# Side-chain replacements in a minibinder against a DUF951 protein

The target is a DUF951 domain-containing protein from Bacillota.

Target sequence: MIVRYQVGDIVKMKKTHPCGSDRWEVLRTGIDFRIKCLGCGRQVMLPRPKFEKAVKAIIQPAAGGESSCPTSS

Starting binder sequence: SLRMRIRRLLSIELVVGGDTVWYTLRIGGNHIESMLELDRSRAEIAREARSFARSFIREEIAPNASDRQVEAAVDVVVDALMRKIDRELE

Computed backbone of the complex, before any changes:
């Protein structure tokens, strides 16, 4: 099964950012991932394999990943 | 030159958290952060750092620079980063 990350996903990382937070928002996907620490707002860029290895869980899928649009609620 | 600009403007911050190093590359008004894992070999760390630095320079610093200019700039960044990491591990 291939895990597909989407812009807007909130993920929990295995490692804690120096600010104390382990929650990140995905800002860009692709070969390189850009993610934003929700504790301090700093942006980090990682290669996709490194990002995927570092993620512990997707804790909140992006609203768009739920087929977006208000059609579902 | 791009290499000289980077040598003058490059600032690197490291924060060590267990076996992970969080580092920030700052060049002028641009910055980007990444992480690396200390359980990797020095050669692997340097290789990943080089790829990351190349992306930062091409996307944020000098999108129109030639490959040769970019690689020379990447050399400066990687050398500085690896020296700083070595210092933190002592």
């Amino acid at each position: 099964m291939i895990v597909r990350y989407q812009v807007g996903d909130i993920v929990k990382m295995k490692k804690t950012h120096p600010c104390g937070s382990d929650r990140w928002e995905v800002l860009r996907t692709g070969i390189d991932f850009r993610i934003k620490c929700l504790g301090c707002g700093r942006q980090v860029m990682l290669p996709r394999p490194k990002f995927e290895k570092a993620v512990k869980a997707i804790i909140q899928p992006a609203a768009g990943g739920e087929s977006s649009c208000p059609t579902s609620s | 030159s791009l290499r000289m600009r980077i040598r003058r403007l490059l600032s690197i911050e490291l924060v060590v958290g267990g076996d992970t190093v969080w580092y920030t590359l700052r060049i002028g008004g641009n910055h980007i952060e990444s992480m690396l894992e200390l359980d990797r070999s020095r050669a692997e760390i340097a290789r990943e750092a080089r790829s990351f630095a190349r992306s930062f320079i091409r996307e944020e610093i000098a999108p129109n620079a030639s490959d040769r200019q970019v690689e020379a700039a990447v050399d400066v960044v990687v050398d500085a980063l690896m020296r700083k990491i070595d210092r933190e591990l002592e």

Every structure and outcome here comes from computational prediction, with nothing measured in a lab.

## 1. Glu13Asn + Thr24Leu

The mutant Glu13Asn + Thr24Leu falls far below the starting design, our first template, in predicted binding. Binder Thr24, on strand 2, donates or accepts a hydrogen bond at target Arg42, while Glu13 on strand 1 only grazes that arginine. Leucine has no hydroxyl to make the bond, and asparagine removes a nearby negative charge.

The mutant cannot be placed reliably on the target, so its contacts are unknown. Poorer polar surroundings for Arg42 are a plausible cause, but neither replacement can be blamed alone. The template is unchanged.

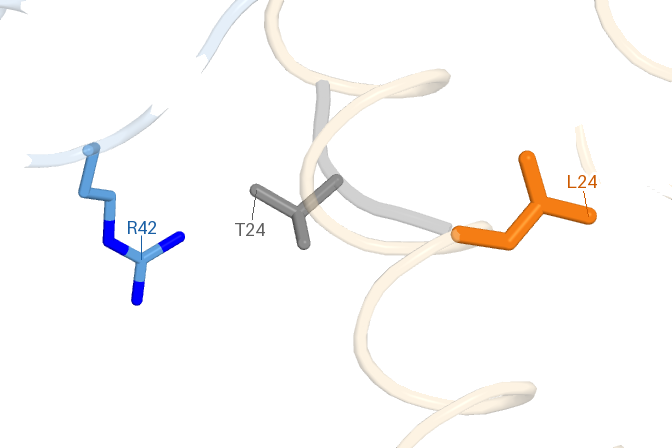
Thr24Leu near target Arg42, with the mutant laid onto the template's pose, the old side chain in gray, the new one in orange and the target residue in blue. Each close-up shows one of several predicted models, with close polar atoms joined by dashes; only those that persist from model to model count as bonds in the text.

## 2. Glu33Trp

Glu33Trp underperforms heavily in silico and is dropped. Binder Glu33, on strand 3, hydrogen-bonds to target His17, forms a salt bridge with Arg42, rests against Val44 and pairs its backbone with that of Met45. Tryptophan is bulky and uncharged, and the mutant has no dependable pose. This site probably needs a carboxylate that can serve the histidine and arginine together.

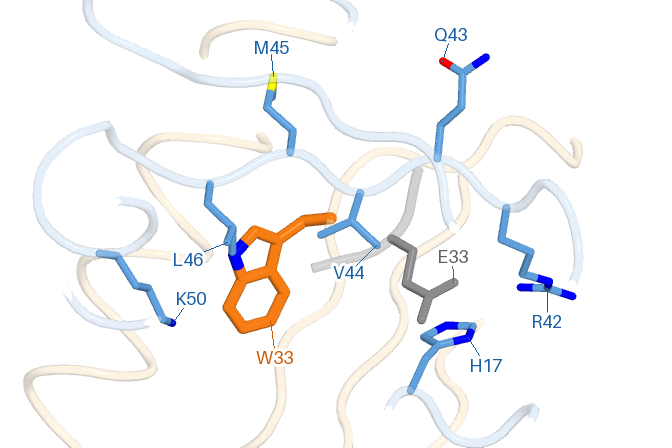
Glu33Trp laid onto the template's pose, among target His17, Arg42, Val44 and Met45.

## 3. Met35Ser

With Met35Ser, predicted binding is weaker, so methionine stays. Binder Met35, further along strand 3, lies against target Leu46, and its backbone hydrogen-bonds to Lys50. Serine could in principle keep a backbone bond, but it offers little nonpolar surface. Lost packing is a reasonable inference, although the mutant's placement is too uncertain to check it.

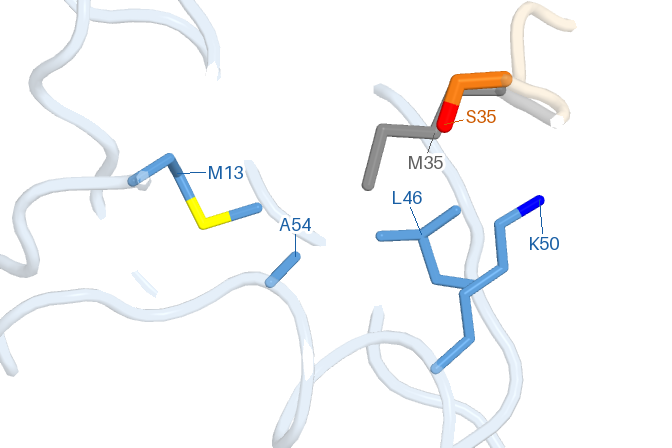
Met35Ser with target Met13, Leu46, Lys50 and Ala54.

## 4. Gly17His + His31Glu

Gly17His + His31Glu outperforms the template in silico. Neither original residue holds a steady contact with the target. The new binder His17, on strand 1, reaches a target loop, hydrogen-bonding to both the side chain and backbone of Thr16 and leaning on Pro18. Binder Glu31, on strand 3, has no consistent partner in this model. Elsewhere, binder Glu13 gains a salt bridge to target Arg42, and binder Thr20 a hydrogen bond to target Lys15.

The contacts point toward the histidine, which supplies a polar ring where glycine has no side chain, but the paired change cannot establish that. Both replacements enter the template.

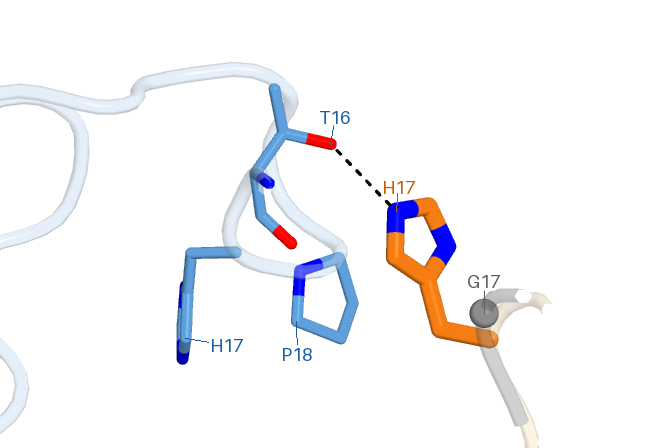
Gly17His beside target Thr16, His17 and Pro18.

## 5. Glu48Met + Glu59Ile

Glu48Met + Glu59Ile, both on helix 2, underperforms the new template in silico and is set aside. Binder Glu48 forms a salt bridge with target Lys50, whereas methionine only rests against it. Binder Glu59 pairs with target Arg28 while sitting near the like-charged Asp32, and isoleucine makes no lasting contact.

The bridge from binder Glu13 to target Arg42 also goes, as does a hydrogen bond from binder His17 to target Thr16. The cost could come from either replacement, their combination or these distant shifts.

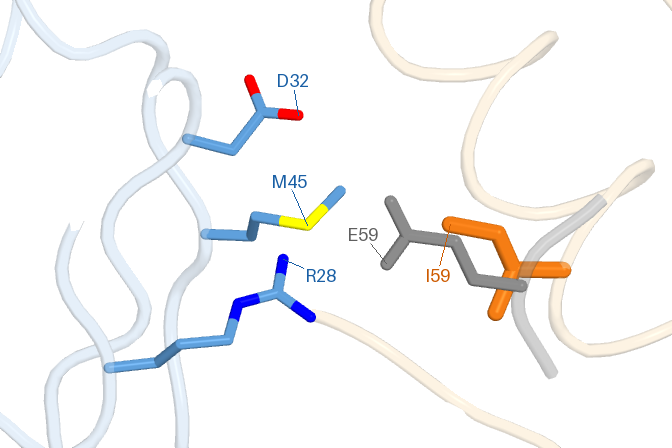
Glu59Ile with target Arg28, Asp32 and Met45.

## 6. Phe52Val

Predicted binding is far stronger with Phe52Val, and this mutant becomes the template. On helix 2, binder Phe52 lies against target Met45, while the smaller valine meets Pro47 instead. Binder His17 now also packs against target His17, binder Trp22 against target Val44, and binder Glu37 forms a salt bridge with target Lys50.

Some links are given up: binder Glu13 to target Arg42, the hydrogen bond from binder Thr20 to target Lys15, and a backbone bond between binder Glu33 and target Gln43. Such widespread changes suggest that removing the ring lets the whole binder settle differently. A larger hydrophobic residue does not always fit better.

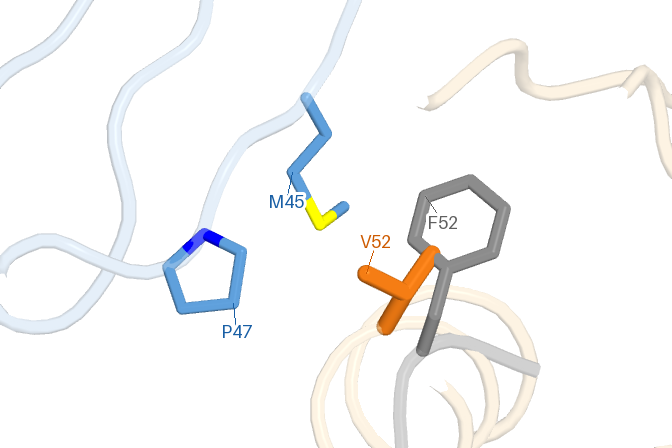
Phe52Val next to target Met45 and Pro47.

## 7. Glu60Asp

Glu60Asp performs about level with the template in silico and is not adopted. Both acids, on binder helix 2, form a salt bridge with target Arg34, whose long side chain can presumably accommodate the shorter aspartate. Binder Ile32 and Glu33 gain contacts along target Gln43 and Val44, while binder Glu37 loses its bridge to target Lys50, with no clear net effect.

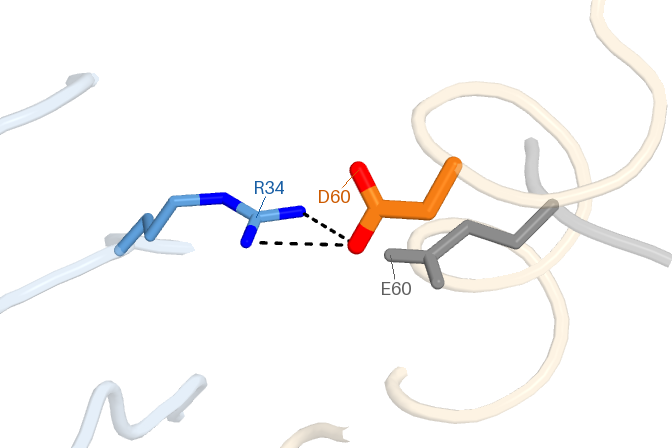
Glu60Asp and target Arg34.

## 8. Met35Asp

Met35Asp makes predicted binding much weaker, and the template stands. Here binder Met35 lies against target Lys50. Aspartate forms a salt bridge and a backbone hydrogen bond with that lysine, but binder Glu37 loses its own bridge to it, and binder Val52 leaves target Pro47.

Serine and aspartate both fare poorly, which suggests that this position needs a longer, nonpolar side chain. Stripping water from a carboxylate is costly, and a new ion pair may not repay it.

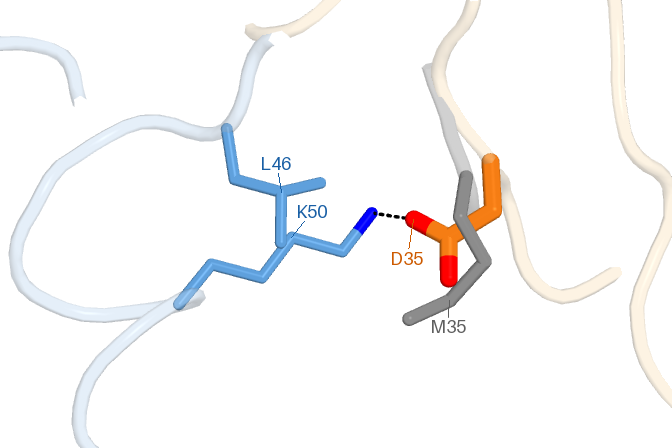
Met35Asp beside target Leu46 and Lys50.

## 9. Glu31Phe + Leu36Met

The strand 3 mutant Glu31Phe + Leu36Met underperforms in silico, and neither replacement is kept. In the current template, binder Glu31 forms a salt bridge with target Arg42, which phenylalanine merely brushes. Binder position 36 is at the edge of contact with target Lys50 as either leucine or methionine, and the neighboring Glu37 loses its bridge. Removing an acid from beside Arg42 is the most direct explanation, though it is not tested alone.

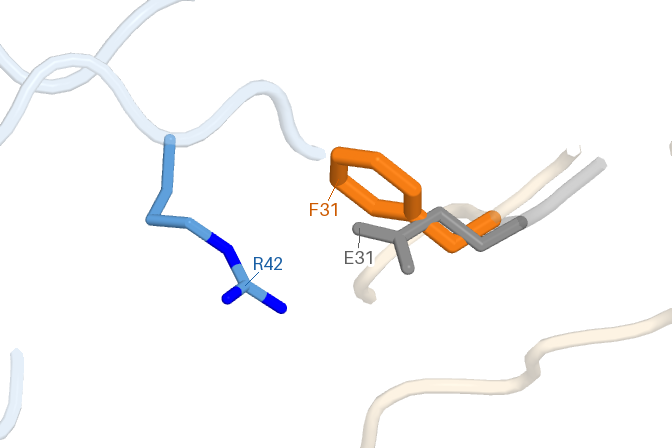
Glu31Phe near target Arg42.

## 10. Phe56Ile

Phe56Ile weakens predicted binding and is left behind. Binder Phe56, on helix 2, only skims target Met45, and isoleucine has no steady contact. The larger changes are indirect: binder Val52 parts from target Pro47, binder Ser55 loses a hydrogen bond to target Asp32, and binder Glu37 loses target Lys50. Added contacts along strand 3 do not appear to compensate. The ring may help position the helix so that its neighbors can reach the target.

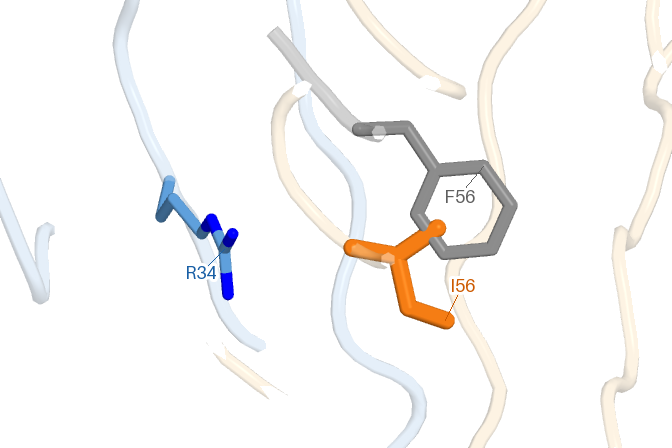
Phe56Ile with target Arg34.

## 11. Thr20Tyr

The template outperforms Thr20Tyr in silico and is retained. Threonine and tyrosine at this strand 2 position both rest against target Lys15, so the local contact does not explain the result. Further away, binder Trp22, Glu37 and Val52 lose target Val44, Lys50 and Pro47, respectively, while strand 3 picks up other contacts. The large ring may nudge the binder into a less favorable seating.

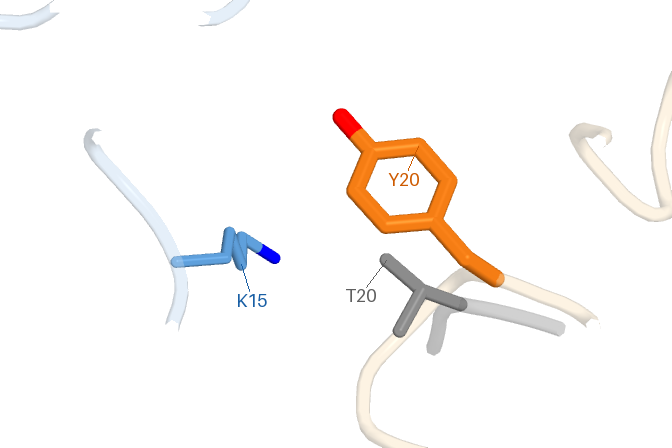
Thr20Tyr beside target Lys15.

## 12. Glu48Val

Predicted binding is essentially unchanged by Glu48Val, and the template keeps glutamate. Binder Glu48 both packs against target Lys50 and pairs with its charge, whereas valine touches target Pro47. A nonpolar contact may offset the lost salt bridge, or the bridge may contribute little. This also cautions against blaming mutant 5 on the loss of Glu48 alone.

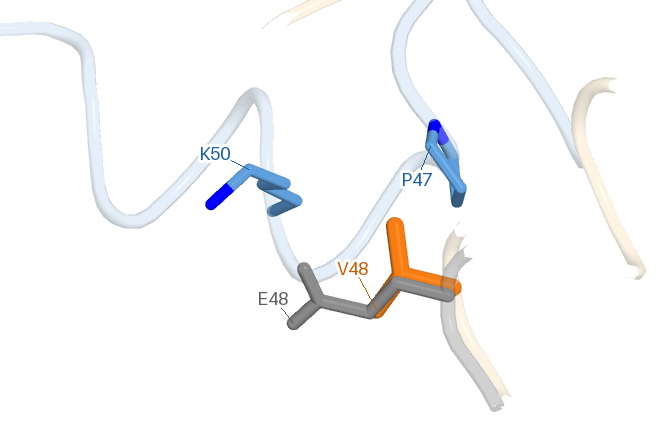
Glu48Val with target Pro47 and Lys50.

## 13. Glu37Gln + Glu59Phe

Glu37Gln + Glu59Phe underperforms by a wide margin in silico and is discarded. On binder strand 3, neutral Gln37 keeps only a glancing contact with target Lys50 in place of a salt bridge. On helix 2, Glu59 bridges to target Arg28 and Arg34, and phenylalanine engages neither. Binder His17 also loses its bond to the backbone of target Thr16.

Removing two acids that face basic residues may be too much at once, or the aromatic ring may be hard to accommodate. The double mutant cannot separate these readings.

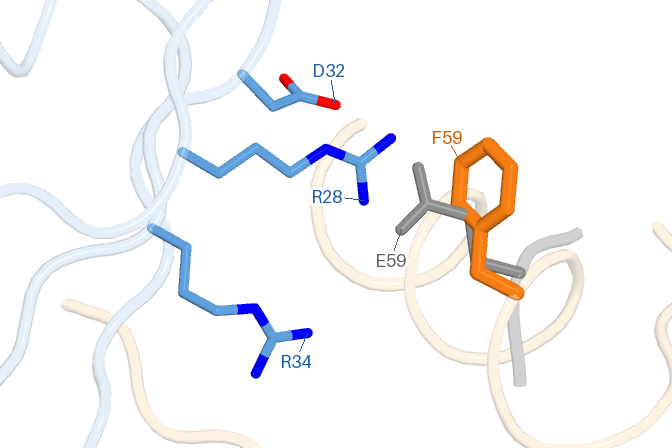
Glu59Phe among target Arg28, Asp32 and Arg34.

## 14. Val52Trp

With Val52Trp, predicted binding is far weaker, so valine remains. Binder Val52 sits against target Pro47, while tryptophan, for all its size, hardly reaches Met45. Binder Glu37 loses its bridge to target Lys50, and binder Ile32 and Glu33 gain contacts along the target strand. Both aromatic residues tried at position 52 do much worse than valine, supporting the inference that there is room only for a compact side chain.

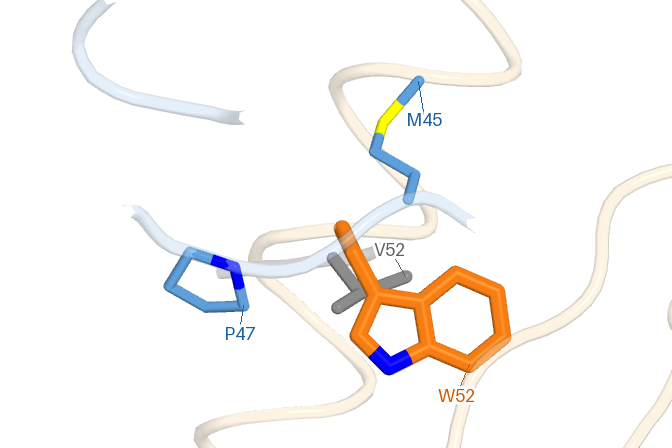
Val52Trp next to target Met45 and Pro47.

## 15. Asp19Ser

Asp19Ser underperforms in silico and is not carried forward. Binder Asp19, in the loop between strands 1 and 2, forms a salt bridge with target Lys15, which serine scarcely contacts. Nearby, binder His17 loses a hydrogen bond to target Thr16 and its packing against target His17. The charge pair probably helps hold this end of the binder against the target loop.

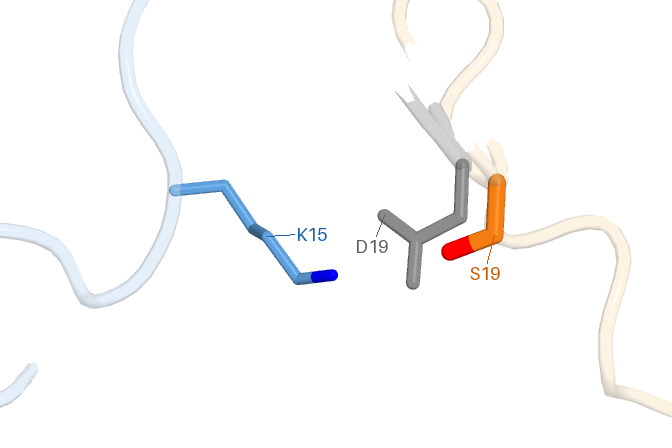
Asp19Ser near target Lys15.

## 16. Arg40Gln

Arg40Gln strengthens predicted binding and joins the template. Binder Arg40, in a loop, has no stable target partner, whereas glutamine hydrogen-bonds to target Lys50. Binder Ser51 also comes to rest on target Pro47, although binder Glu37 gives up its bridge to the lysine. A neutral hydrogen-bond acceptor plausibly suits the surroundings of Lys50 better than another positive charge does, and the Glu37 bridge appears dispensable here.

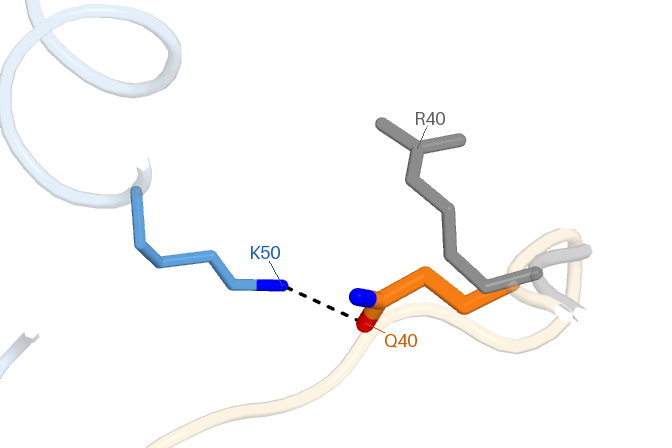
Arg40Gln and target Lys50.

## 17. Trp22Val

Predicted binding is weaker for Trp22Val, and the template keeps tryptophan. From strand 2, binder Trp22 spans target His17, Pro18, Trp24 and Val44, while valine reaches only Pro18. Binder His17, Thr20 and Thr24 each lose a contact too. Binder Met35 gains contact with target Trp24, but this seems a poor substitute for a broad ring covering both the target's loop and its strands.

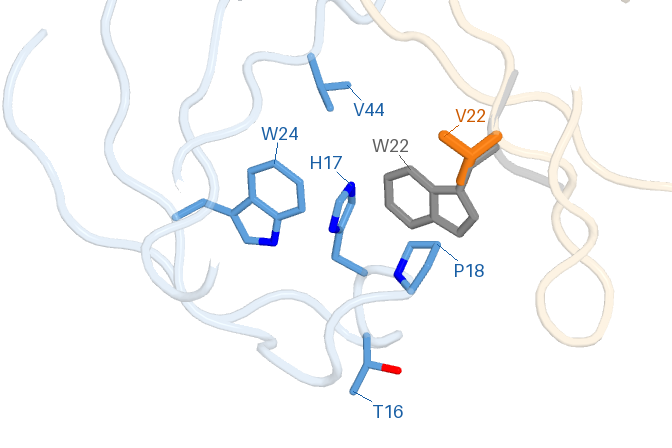
Trp22Val with target Thr16, His17, Pro18, Trp24 and Val44.

## 18. Glu59Leu

Glu59Leu roughly matches the template in silico and is not taken up. Binder Glu59 forms salt bridges with target Arg28 and Arg34, and leucine only grazes Arg28. These bridges apparently add little, perhaps because surface charges are nearly as well satisfied by water. Although the templates differ, losing this acid is therefore unlikely to explain mutants 5 and 13 by itself.

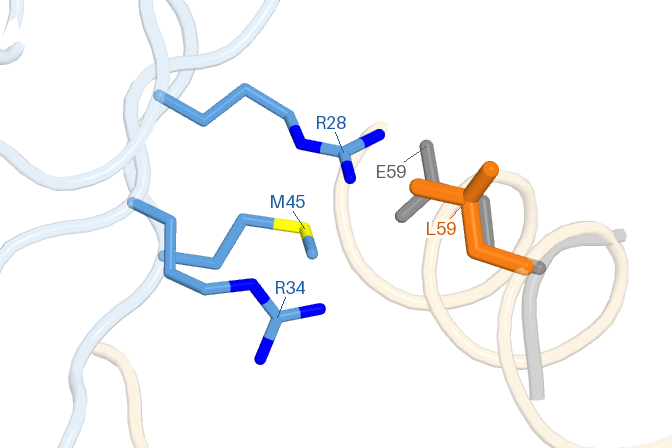
Glu59Leu among target Arg28, Arg34 and Met45.

## 19. Glu60Tyr

Glu60Tyr leaves predicted binding about where it is, and the template does not change. The salt bridge from binder Glu60 to target Arg34 becomes a hydrogen bond from tyrosine. Glutamate, aspartate and tyrosine all reach the arginine and fare alike, so a negative charge seems unnecessary here.

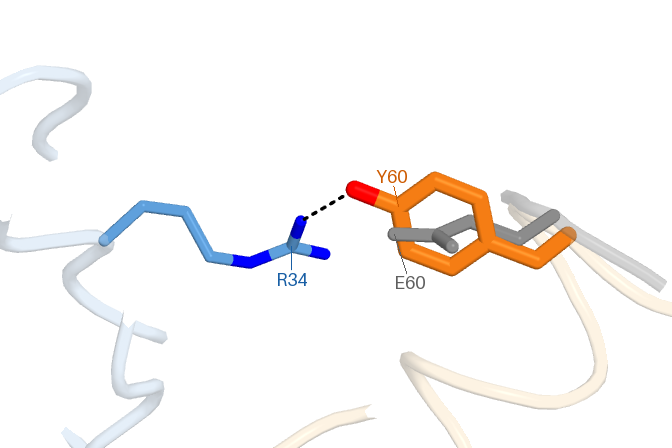
Glu60Tyr beside target Arg34.

## What the target wants from a binder

The best design overall is mutant 16, which carries Gly17His + His31Glu + Arg40Gln + Phe52Val. It far outperforms the starting design in silico, and its interface is predicted with confidence.

Final binder sequence: SLRMRIRRLLSIELVVHGDTVWYTLRIGGNEIESMLELDQSRAEIAREARSVARSFIREEIAPNASDRQVEAAVDVVVDALMRKIDRELE

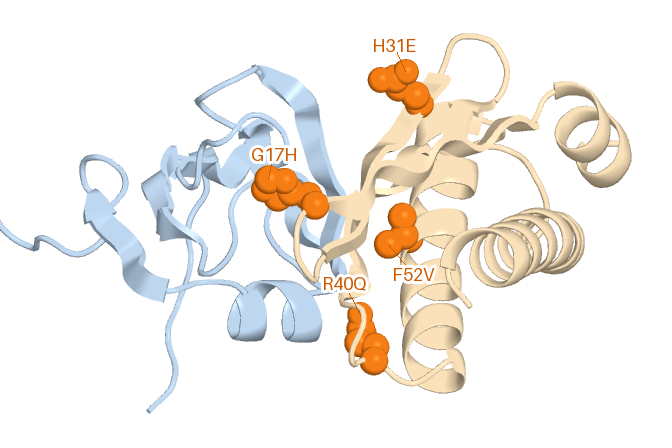
The whole final complex, with the target in pale blue, the binder in pale orange and the side chains that differ from the start as orange spheres.

The predictions favor a binder whose strand 3 pairs with the target backbone at Met45. Around that pairing, they favor glutamate at binder position 33 for target His17 and Arg42, a broad aromatic ring at 22, and a long nonpolar side chain at 35. Binder Thr24 and Glu31 give Arg42 further polar partners, though both are tested only in double mutants.

At the target loop from Lys15 to Pro18, the favored binder has an acid at 19, threonine rather than tyrosine at 20, and histidine at 17, whose effect is never separated from that of Glu31. Near target Lys50, glutamine is preferred to arginine at binder position 40. On helix 2, the predictions favor compact valine at 52 against target Pro47, with phenylalanine retained at 56.

Binder positions 48, 59 and 60 each tolerate losing their charge, although both mutants that remove two acids together fare worse. The predictions argue most strongly against aromatic bulk at 52, tryptophan at 33 and aspartate at 35.